# Side-chain requirements of a minibinder against L-rhamnose mutarotase

The target was a eukaryotic L-rhamnose mutarotase, or possibly one domain of it, an enzyme that interconverts the anomers of L-rhamnose. The site considered here comprised strands near both ends of its chain, a helical stretch and the adjoining loops.

Target sequence: MRYAFTTTVKDGKMEEYLHYHDHIWPEVCRGLRAAGVTQLTIFRAPNTSTLFLYVTTAGATDLGEATGPRSRYREDPKCQEWEELMDADFHGGWTALDEVHASDREWVGALR

Starting minibinder, 77 residues: MEEVIDRVMEIAKKYLSDSQRFILSRSMEKYLKRLEKNGGDLEESMKELMEEAGNMSREEFIFYMLFYYLLKKYLKQ

Predicted complex (target, then binder):
Amino acid sequence: MRYAFTTTVKDGKMEEYLHYHDHIWPEVCRGLRAAGVTQLTIFRAPNTSTLFLYVTTAGATDLGEATGPRSRYREDPKCQEWEELMDADFHGGWTALDEVHASDREWVGALR
Amino acid sequence: MEEVIDRVMEIAKKYLSDSQRFILSRSMEKYLKRLEKNGGDLEESMKELMEEAGNMSREEFIFYMLFYYLLKKYLKQ
């Protein structure tokens, strides 16, 4: 499944946010992959505090159940610590984005 | 508390998209942590989260209000 979200980083926190992701904790990497995340990409609109999060999951994995507060992912205290740190210190809640076009769905007939 | 969480998640499965459920789960965690910090004070916890409005999405706001309402009914406040 595909998910897209947007948020803003808190004033003065962008450099530290980027540094944390440049040095992402291995427990988080392994935990998200085990939860069914097949890729996760963060884009920044240049010279802004705006982030875009793009996530894909294996099969019918529900991202909220797989990574949320009662998930197996949160049983690793490093994963729990990472999620608390990101949500508390760096940004507000995520806003869901609409998927208005996807070529692997929309182009199948034209690419036959 | 688990009963309220289970009820919220059951409602979410019926009415919310997968992306909205992702947002709900994280919003619920934030409120529960604020409640723990504030000794279970529902009103103070909601006020503090609302004061962070510059970082609050519309979906997050709606979910805080839903969760506040259900907790208030559960605790008979």

All structures and outcomes described here were predicted by a model, and none was checked by experiment. Each design was made from the best one so far, the current lead, and compared with it. Substituted residues always belong to the binder.

## 1. Positions 19, 22, 26 and 30

Changing Ser19 to Gln, Phe22 to Leu, Arg26 to Lys and Lys30 to Tyr gave a design inferior by the score to the starting sequence, which remained the current lead. Neither could be placed reliably on the target, so contacts offered no explanation.

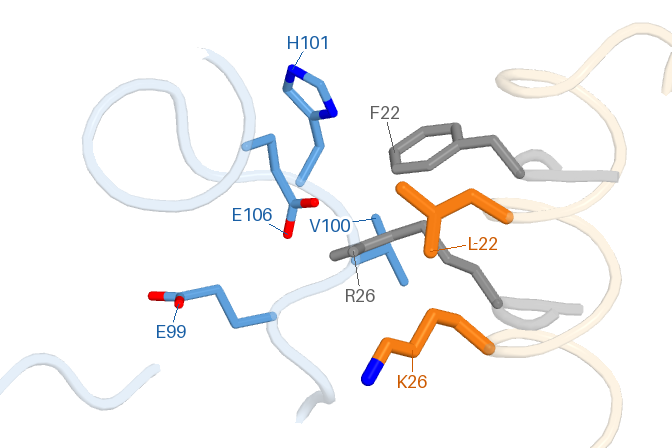
Phe22 to Leu and Arg26 to Lys near target Glu99, Val100, His101 and Glu106, with the old binder laid onto the new pose (old side chains gray, new ones orange, target residues blue). Dashes in these pictures mark polar contacts in a single prediction; the text goes by what most predictions agree on, which may be fewer bonds.

## 2. Position 29

Glu29 to Asn, in helix 2, made binding more likely by the model, and the design became the current lead. A credible complex now emerged, in which Asn29 lay against target Pro69 and Arg74 and hydrogen-bonded to Gln80. A short, neutral amide probably fitted here better than a longer carboxylate, even with an arginine nearby.

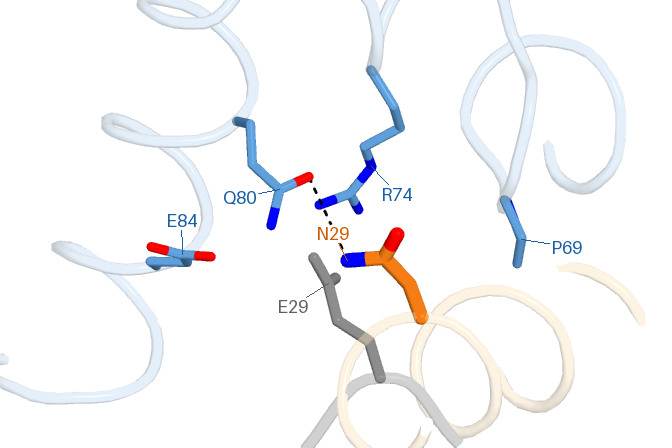
Glu29 to Asn, with target Pro69, Arg74, Gln80 and Glu84.

## 3. Positions 9, 18, 23 and 25

The design combining Met9 to Gly, Asp18 to Glu, Ile23 to Ala and Ser25 to Asn was far inferior by the score. Its placement became uncertain. In the current lead, Met9 grazed target Glu65, Asp18 rested on Met1 and Tyr3, Ile23 covered Phe5 and Trp94, and Ser25 hydrogen-bonded to the Gly64 backbone. Lost hydrophobic bulk or crowding at Gly64 could have contributed, but the effects were not separable.

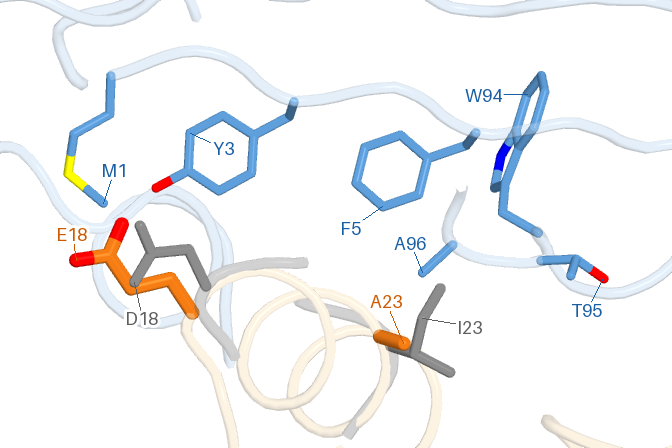
Asp18 to Glu and Ile23 to Ala, laid onto the earlier pose beside target Met1, Tyr3, Phe5 and Trp94.

## 4. Position 28

With Met28 to Ile, the model judged binding less likely. Met28 had leaned on target Pro69 from helix 2, whereas the variant had no dependable pose. Isoleucine, branched close to the backbone, may have lacked the reach and flexibility of methionine.

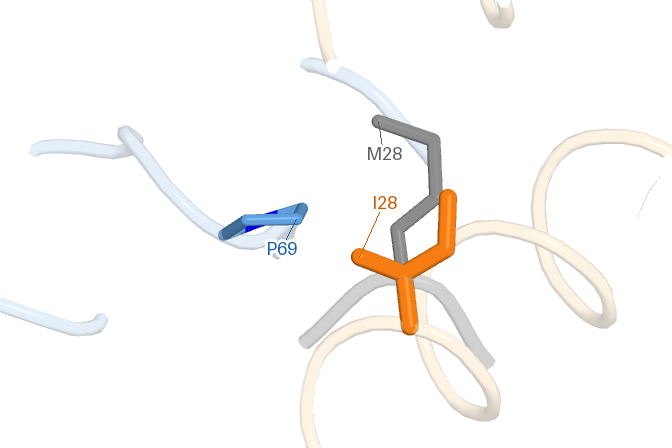
Met28 to Ile, with target Pro69.

## 5. Positions 6, 22, 33 and 60

Asp6 to Glu, Phe22 to Leu, Lys33 to Arg and Glu60 to Leu together proved far inferior by the score. The model no longer settled on a complex. Previously, Asp6 had formed a salt bridge with target Arg70, Phe22 had packed against Phe5, Leu63 and Gly64, Lys33 had contacted Gln80, and Glu60 had hydrogen-bonded to the Gly93 backbone. Removing the aromatic ring was one plausible cause among several.

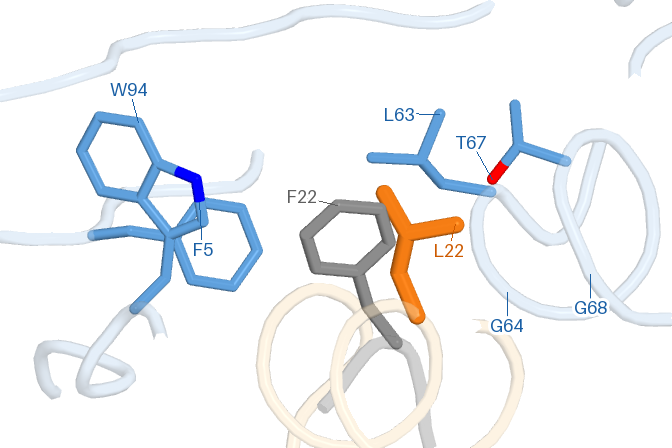
Phe22 to Leu, laid onto the earlier pose near target Phe5, Leu63, Gly64 and Trp94.

## 6. Position 56

The loop substitution Met56 to His was superior by the score and gave the next current lead. Methionine had made no lasting contact, and histidine only brushed target Gly92 and Gly93. Neighbouring Asn55 gained a hydrogen bond to target Lys10, while Glu60 lost its bond to Gly93. The benefit was therefore perhaps indirect, through the positioning of the loop.

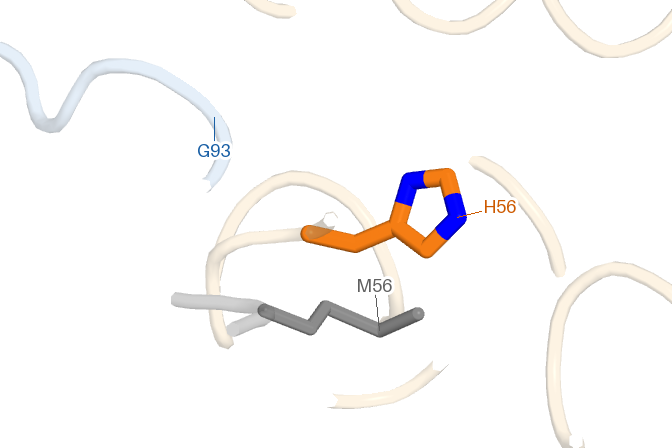
Met56 to His, with target Gly93.

## 7. Position 56

His56 to Leu left the binder less likely to bind, by the model. Leucine made no persistent contact. Binder Lys30 also lost its salt bridge with target Asp87, Asn55 its bond to Lys10, and Ser57 its packing on Gly93. Both leucine and methionine thus trailed histidine, suggesting that the polar ring supported this loop better than a hydrophobic chain.

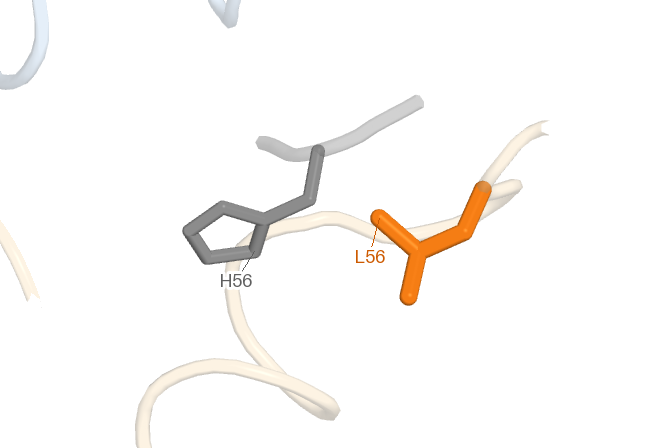
His56 to Leu, with the old binder laid onto the new pose and no target residue close enough to be drawn.

## 8. Position 21

Arg21 to Ala, in helix 2, produced a design far inferior by the score. Arginine had formed a salt bridge with target Asp62, which a methyl group could not replace, and the distant bond between binder Asn55 and target Lys10 also disappeared. The charge pair appeared to be an important anchor.

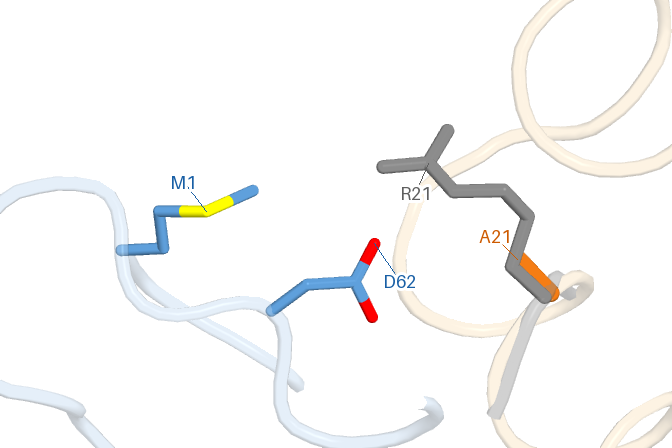
Arg21 to Ala, with target Met1 and Asp62.

## 9. Positions 2, 19, 29 and 56

After Glu2 to Asp, Ser19 to Ala, Asn29 to Glu and His56 to Met, binding was far less likely by the model. No reliable pose remained. Glu2 had only skimmed target Arg70, but Ser19 had hydrogen-bonded to the Ala4 backbone and rested on Phe5 and Ala96. Besides removing that hydroxyl, the design reversed both earlier gains, which may have accounted for much of the decline.

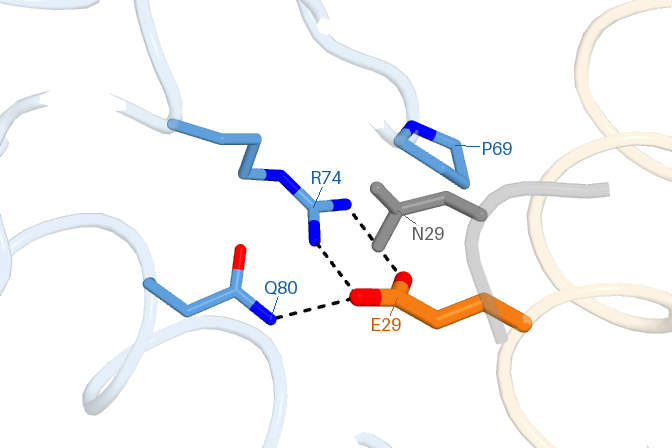
Asn29 to Glu, with target Pro69, Arg74 and Gln80.

## 10. Position 22

Phe22 to Thr alone was far inferior by the score and left the docking unresolved. The phenyl ring had spanned target Phe5, Leu63 and Gly64. Small, partly polar threonine presumably could not cover this nonpolar patch.

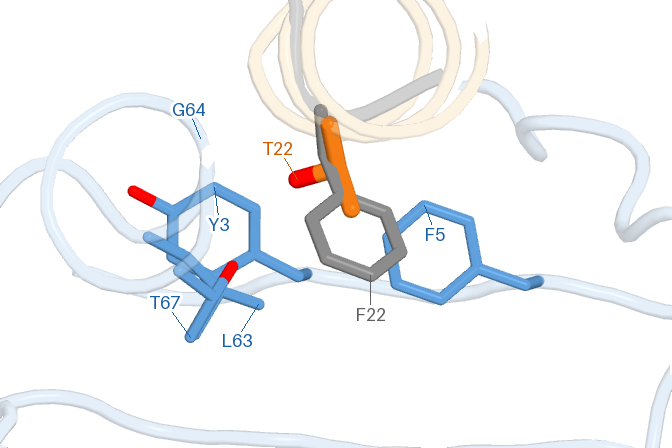
Phe22 to Thr, laid onto the earlier pose near target Tyr3, Phe5, Leu63 and Gly64.

## 11. Position 59

The model rated Glu59 to Gln, in helix 4, more likely to bind, and the substitution was carried forward. Glutamine retained the hydrogen bond to the target Ala96 backbone and added packing against Thr95 and Ala96. Binder Ser57 exchanged its packing on Gly93 for a backbone hydrogen bond with Gly92. A neutral amide is cheaper to bury than a carboxylate, which may have allowed a closer fit to the strand.

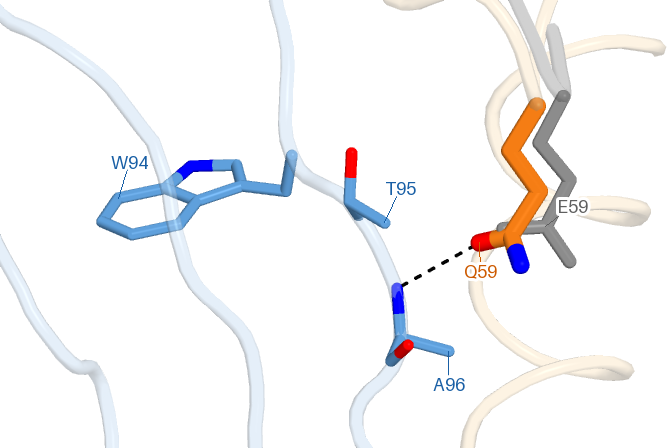
Glu59 to Gln, with target Trp94, Thr95 and Ala96.

## 12. Position 22

With Phe22 to His, the design was far less likely to bind, by the model, and could not be positioned with confidence. Aromaticity alone seemed insufficient, the imidazole probably being too small and polar for target Phe5, Leu63 and Gly64.

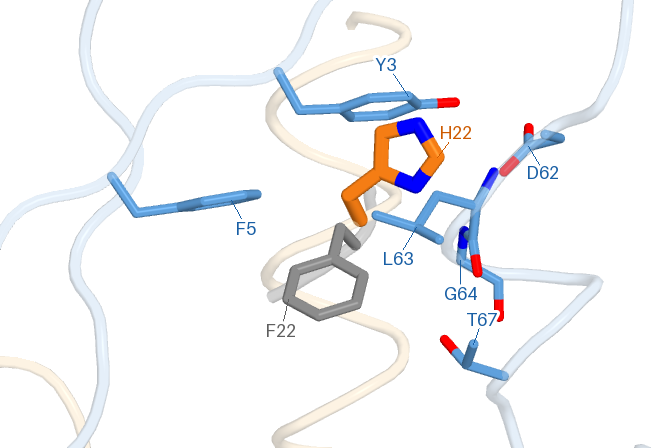
Phe22 to His, laid onto the earlier pose near target Phe5, Asp62, Leu63 and Gly64.

## 13. Position 21

Arg21 to Lys was far inferior by the score. Despite its charge, lysine did not maintain the salt bridge with target Asp62. Binder Glu2 and Lys13 also lost their bridges to Arg70 and Glu65. New hydrogen bonds, from binder Lys30 to target Gly92 and from His56 to Thr7 and Thr8, did not compensate. Taken with the alanine result, this suggested a need for arginine's reach and forked guanidinium group.

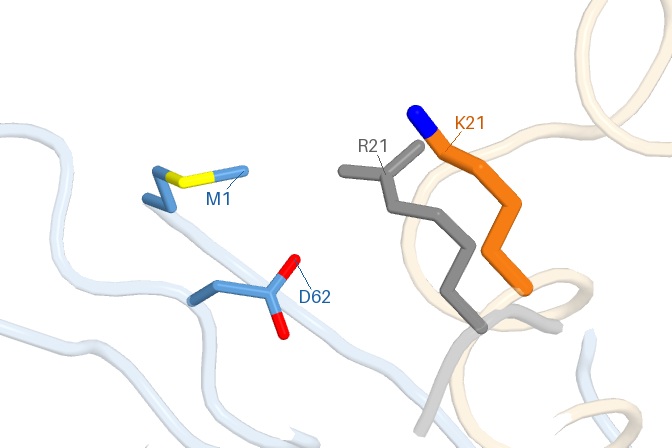
Arg21 to Lys, with target Met1 and Asp62.

## 14. Position 59

By the model, Gln59 to His made binding less likely. Histidine kept no stable contact with target Thr95 or Ala96. Binder Asn55 lost its bond to Lys10 and Ser57 its bonds to Gly92 and Trp94, although Met28 regained Pro69. The rigid ring probably could not reach the backbone as flexible glutamine and glutamate had.

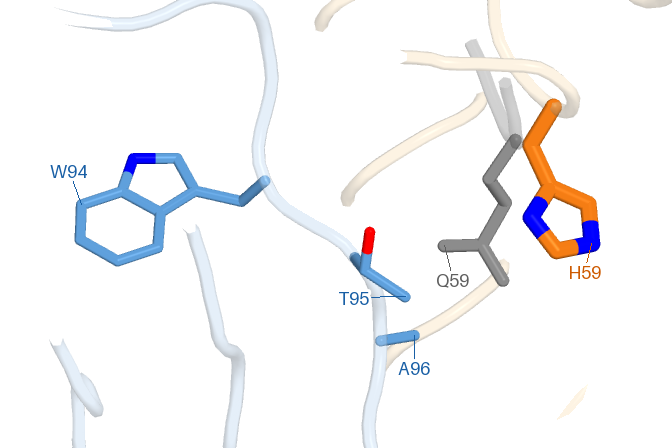
Gln59 to His, with target Trp94, Thr95 and Ala96.

## 15. Positions 22, 33, 54 and 68

Phe22 to Tyr, Lys33 to Arg, Gly54 to Glu and Tyr68 to His were jointly superior by the score, and all passed into the current lead. Tyr22 preserved the packing on target Phe5, Leu63 and Gly64. Arg33 kept the Gln80 contact and added a salt bridge with Glu84. Position 54 remained peripheral, near target Lys10 and Gly92, and position 68 had no regular contact before or after. Binder Ser57 traded its Gly92 bond back for packing on Gly93. The new salt bridge was a plausible contributor, but no substitution could be credited individually.

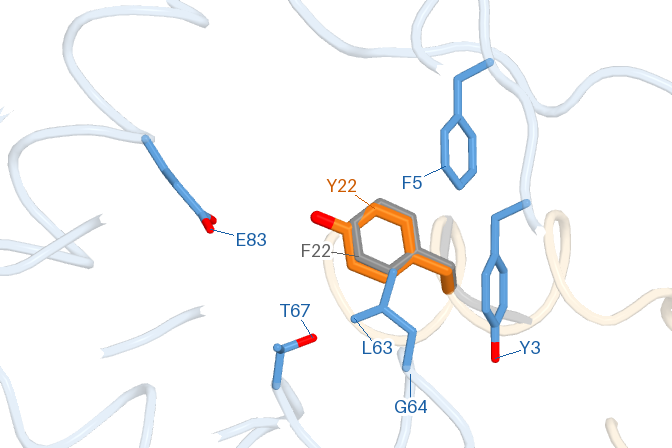
Phe22 to Tyr, with target Tyr3, Phe5, Leu63, Gly64, Thr67 and Glu83.

## 16. Positions 6, 22, 23 and 55

Asp6 to Glu, Tyr22 to Asp, Ile23 to Ala and Asn55 to Ile yielded a design far less likely to bind, by the model. The complex became ill-defined. Asp6 had paired with target Arg70, while Asn55 had touched Ala88 and hydrogen-bonded to Lys10 and, through its backbone, to Gly93. Stripping positions 22 and 23 of their bulk over Phe5 was probably costly, though this was not isolated.

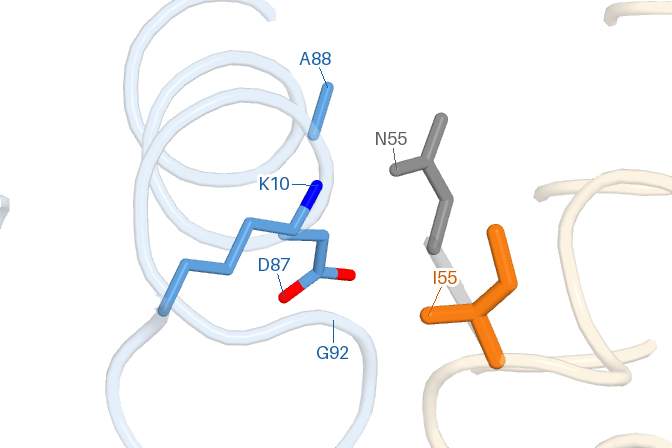
Asn55 to Ile, laid onto the earlier pose near target Lys10, Asp87, Ala88 and Gly92.

## 17. Position 2

Glu2 to Asp, in helix 1, was about equal by the score, and the current lead was retained. Both acids lay against target Arg70 and formed a salt bridge with it, so side-chain length seemed to matter little.

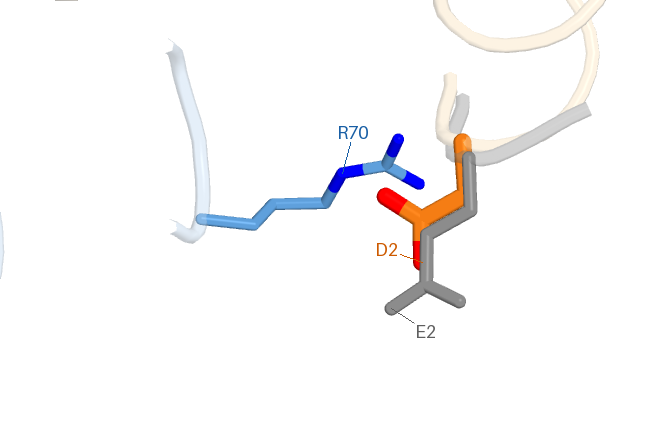
Glu2 to Asp, with target Arg70.

## What the predictions favored

Design 15 was the best overall, far superior by the score to the start and with a confidently predicted interface. It carried Asn29, His56, Gln59, Tyr22, Arg33, Glu54 and His68.

Final sequence: MEEVIDRVMEIAKKYLSDSQRYILSRSMNKYLRRLEKNGGDLEESMKELMEEAENHSRQEFIFYMLFHYLLKKYLKQ

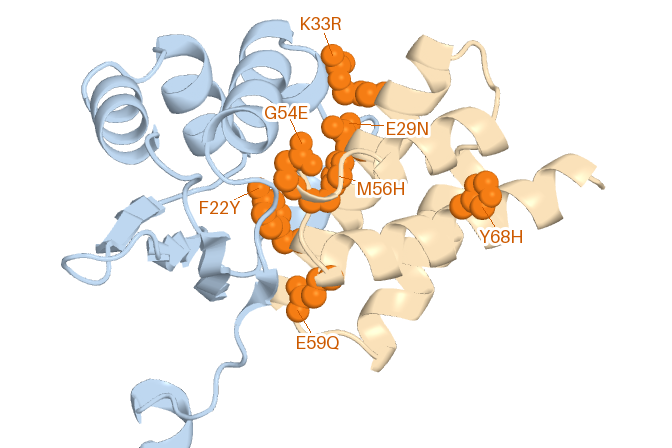
The final complex, with the target pale blue, the binder pale orange and side chains that differ from the start as orange spheres.

Binder helix 2 carried most of the modelled interface. The predictions favored a large aromatic residue, Phe or Tyr, at position 22 over target Phe5 and Leu63, arginine at 21 facing Asp62, and asparagine at 29 beside Pro69 and Gln80. Methionine was preferred to isoleucine at 28. Outside this helix, they favored histidine at 56 and glutamine at 59, against the target's Thr95 and Ala96.

Other features belonged to the best design without being tested singly. Binder Ile23 covered target Phe5 and Trp94, Ser19 and Ser25 bonded to the target backbone, and Asn55 reached Lys10. Basic residues at 26, 30 and 33 met the target's acidic Glu83, Asp87 and Glu84, and Asp6 paired with Arg70, as did either acid at position 2.

The predictions argued against Thr or His at 22, Ala or even Lys at 21, glutamate at 29, Met or Leu at 56, and Glu or His at 59.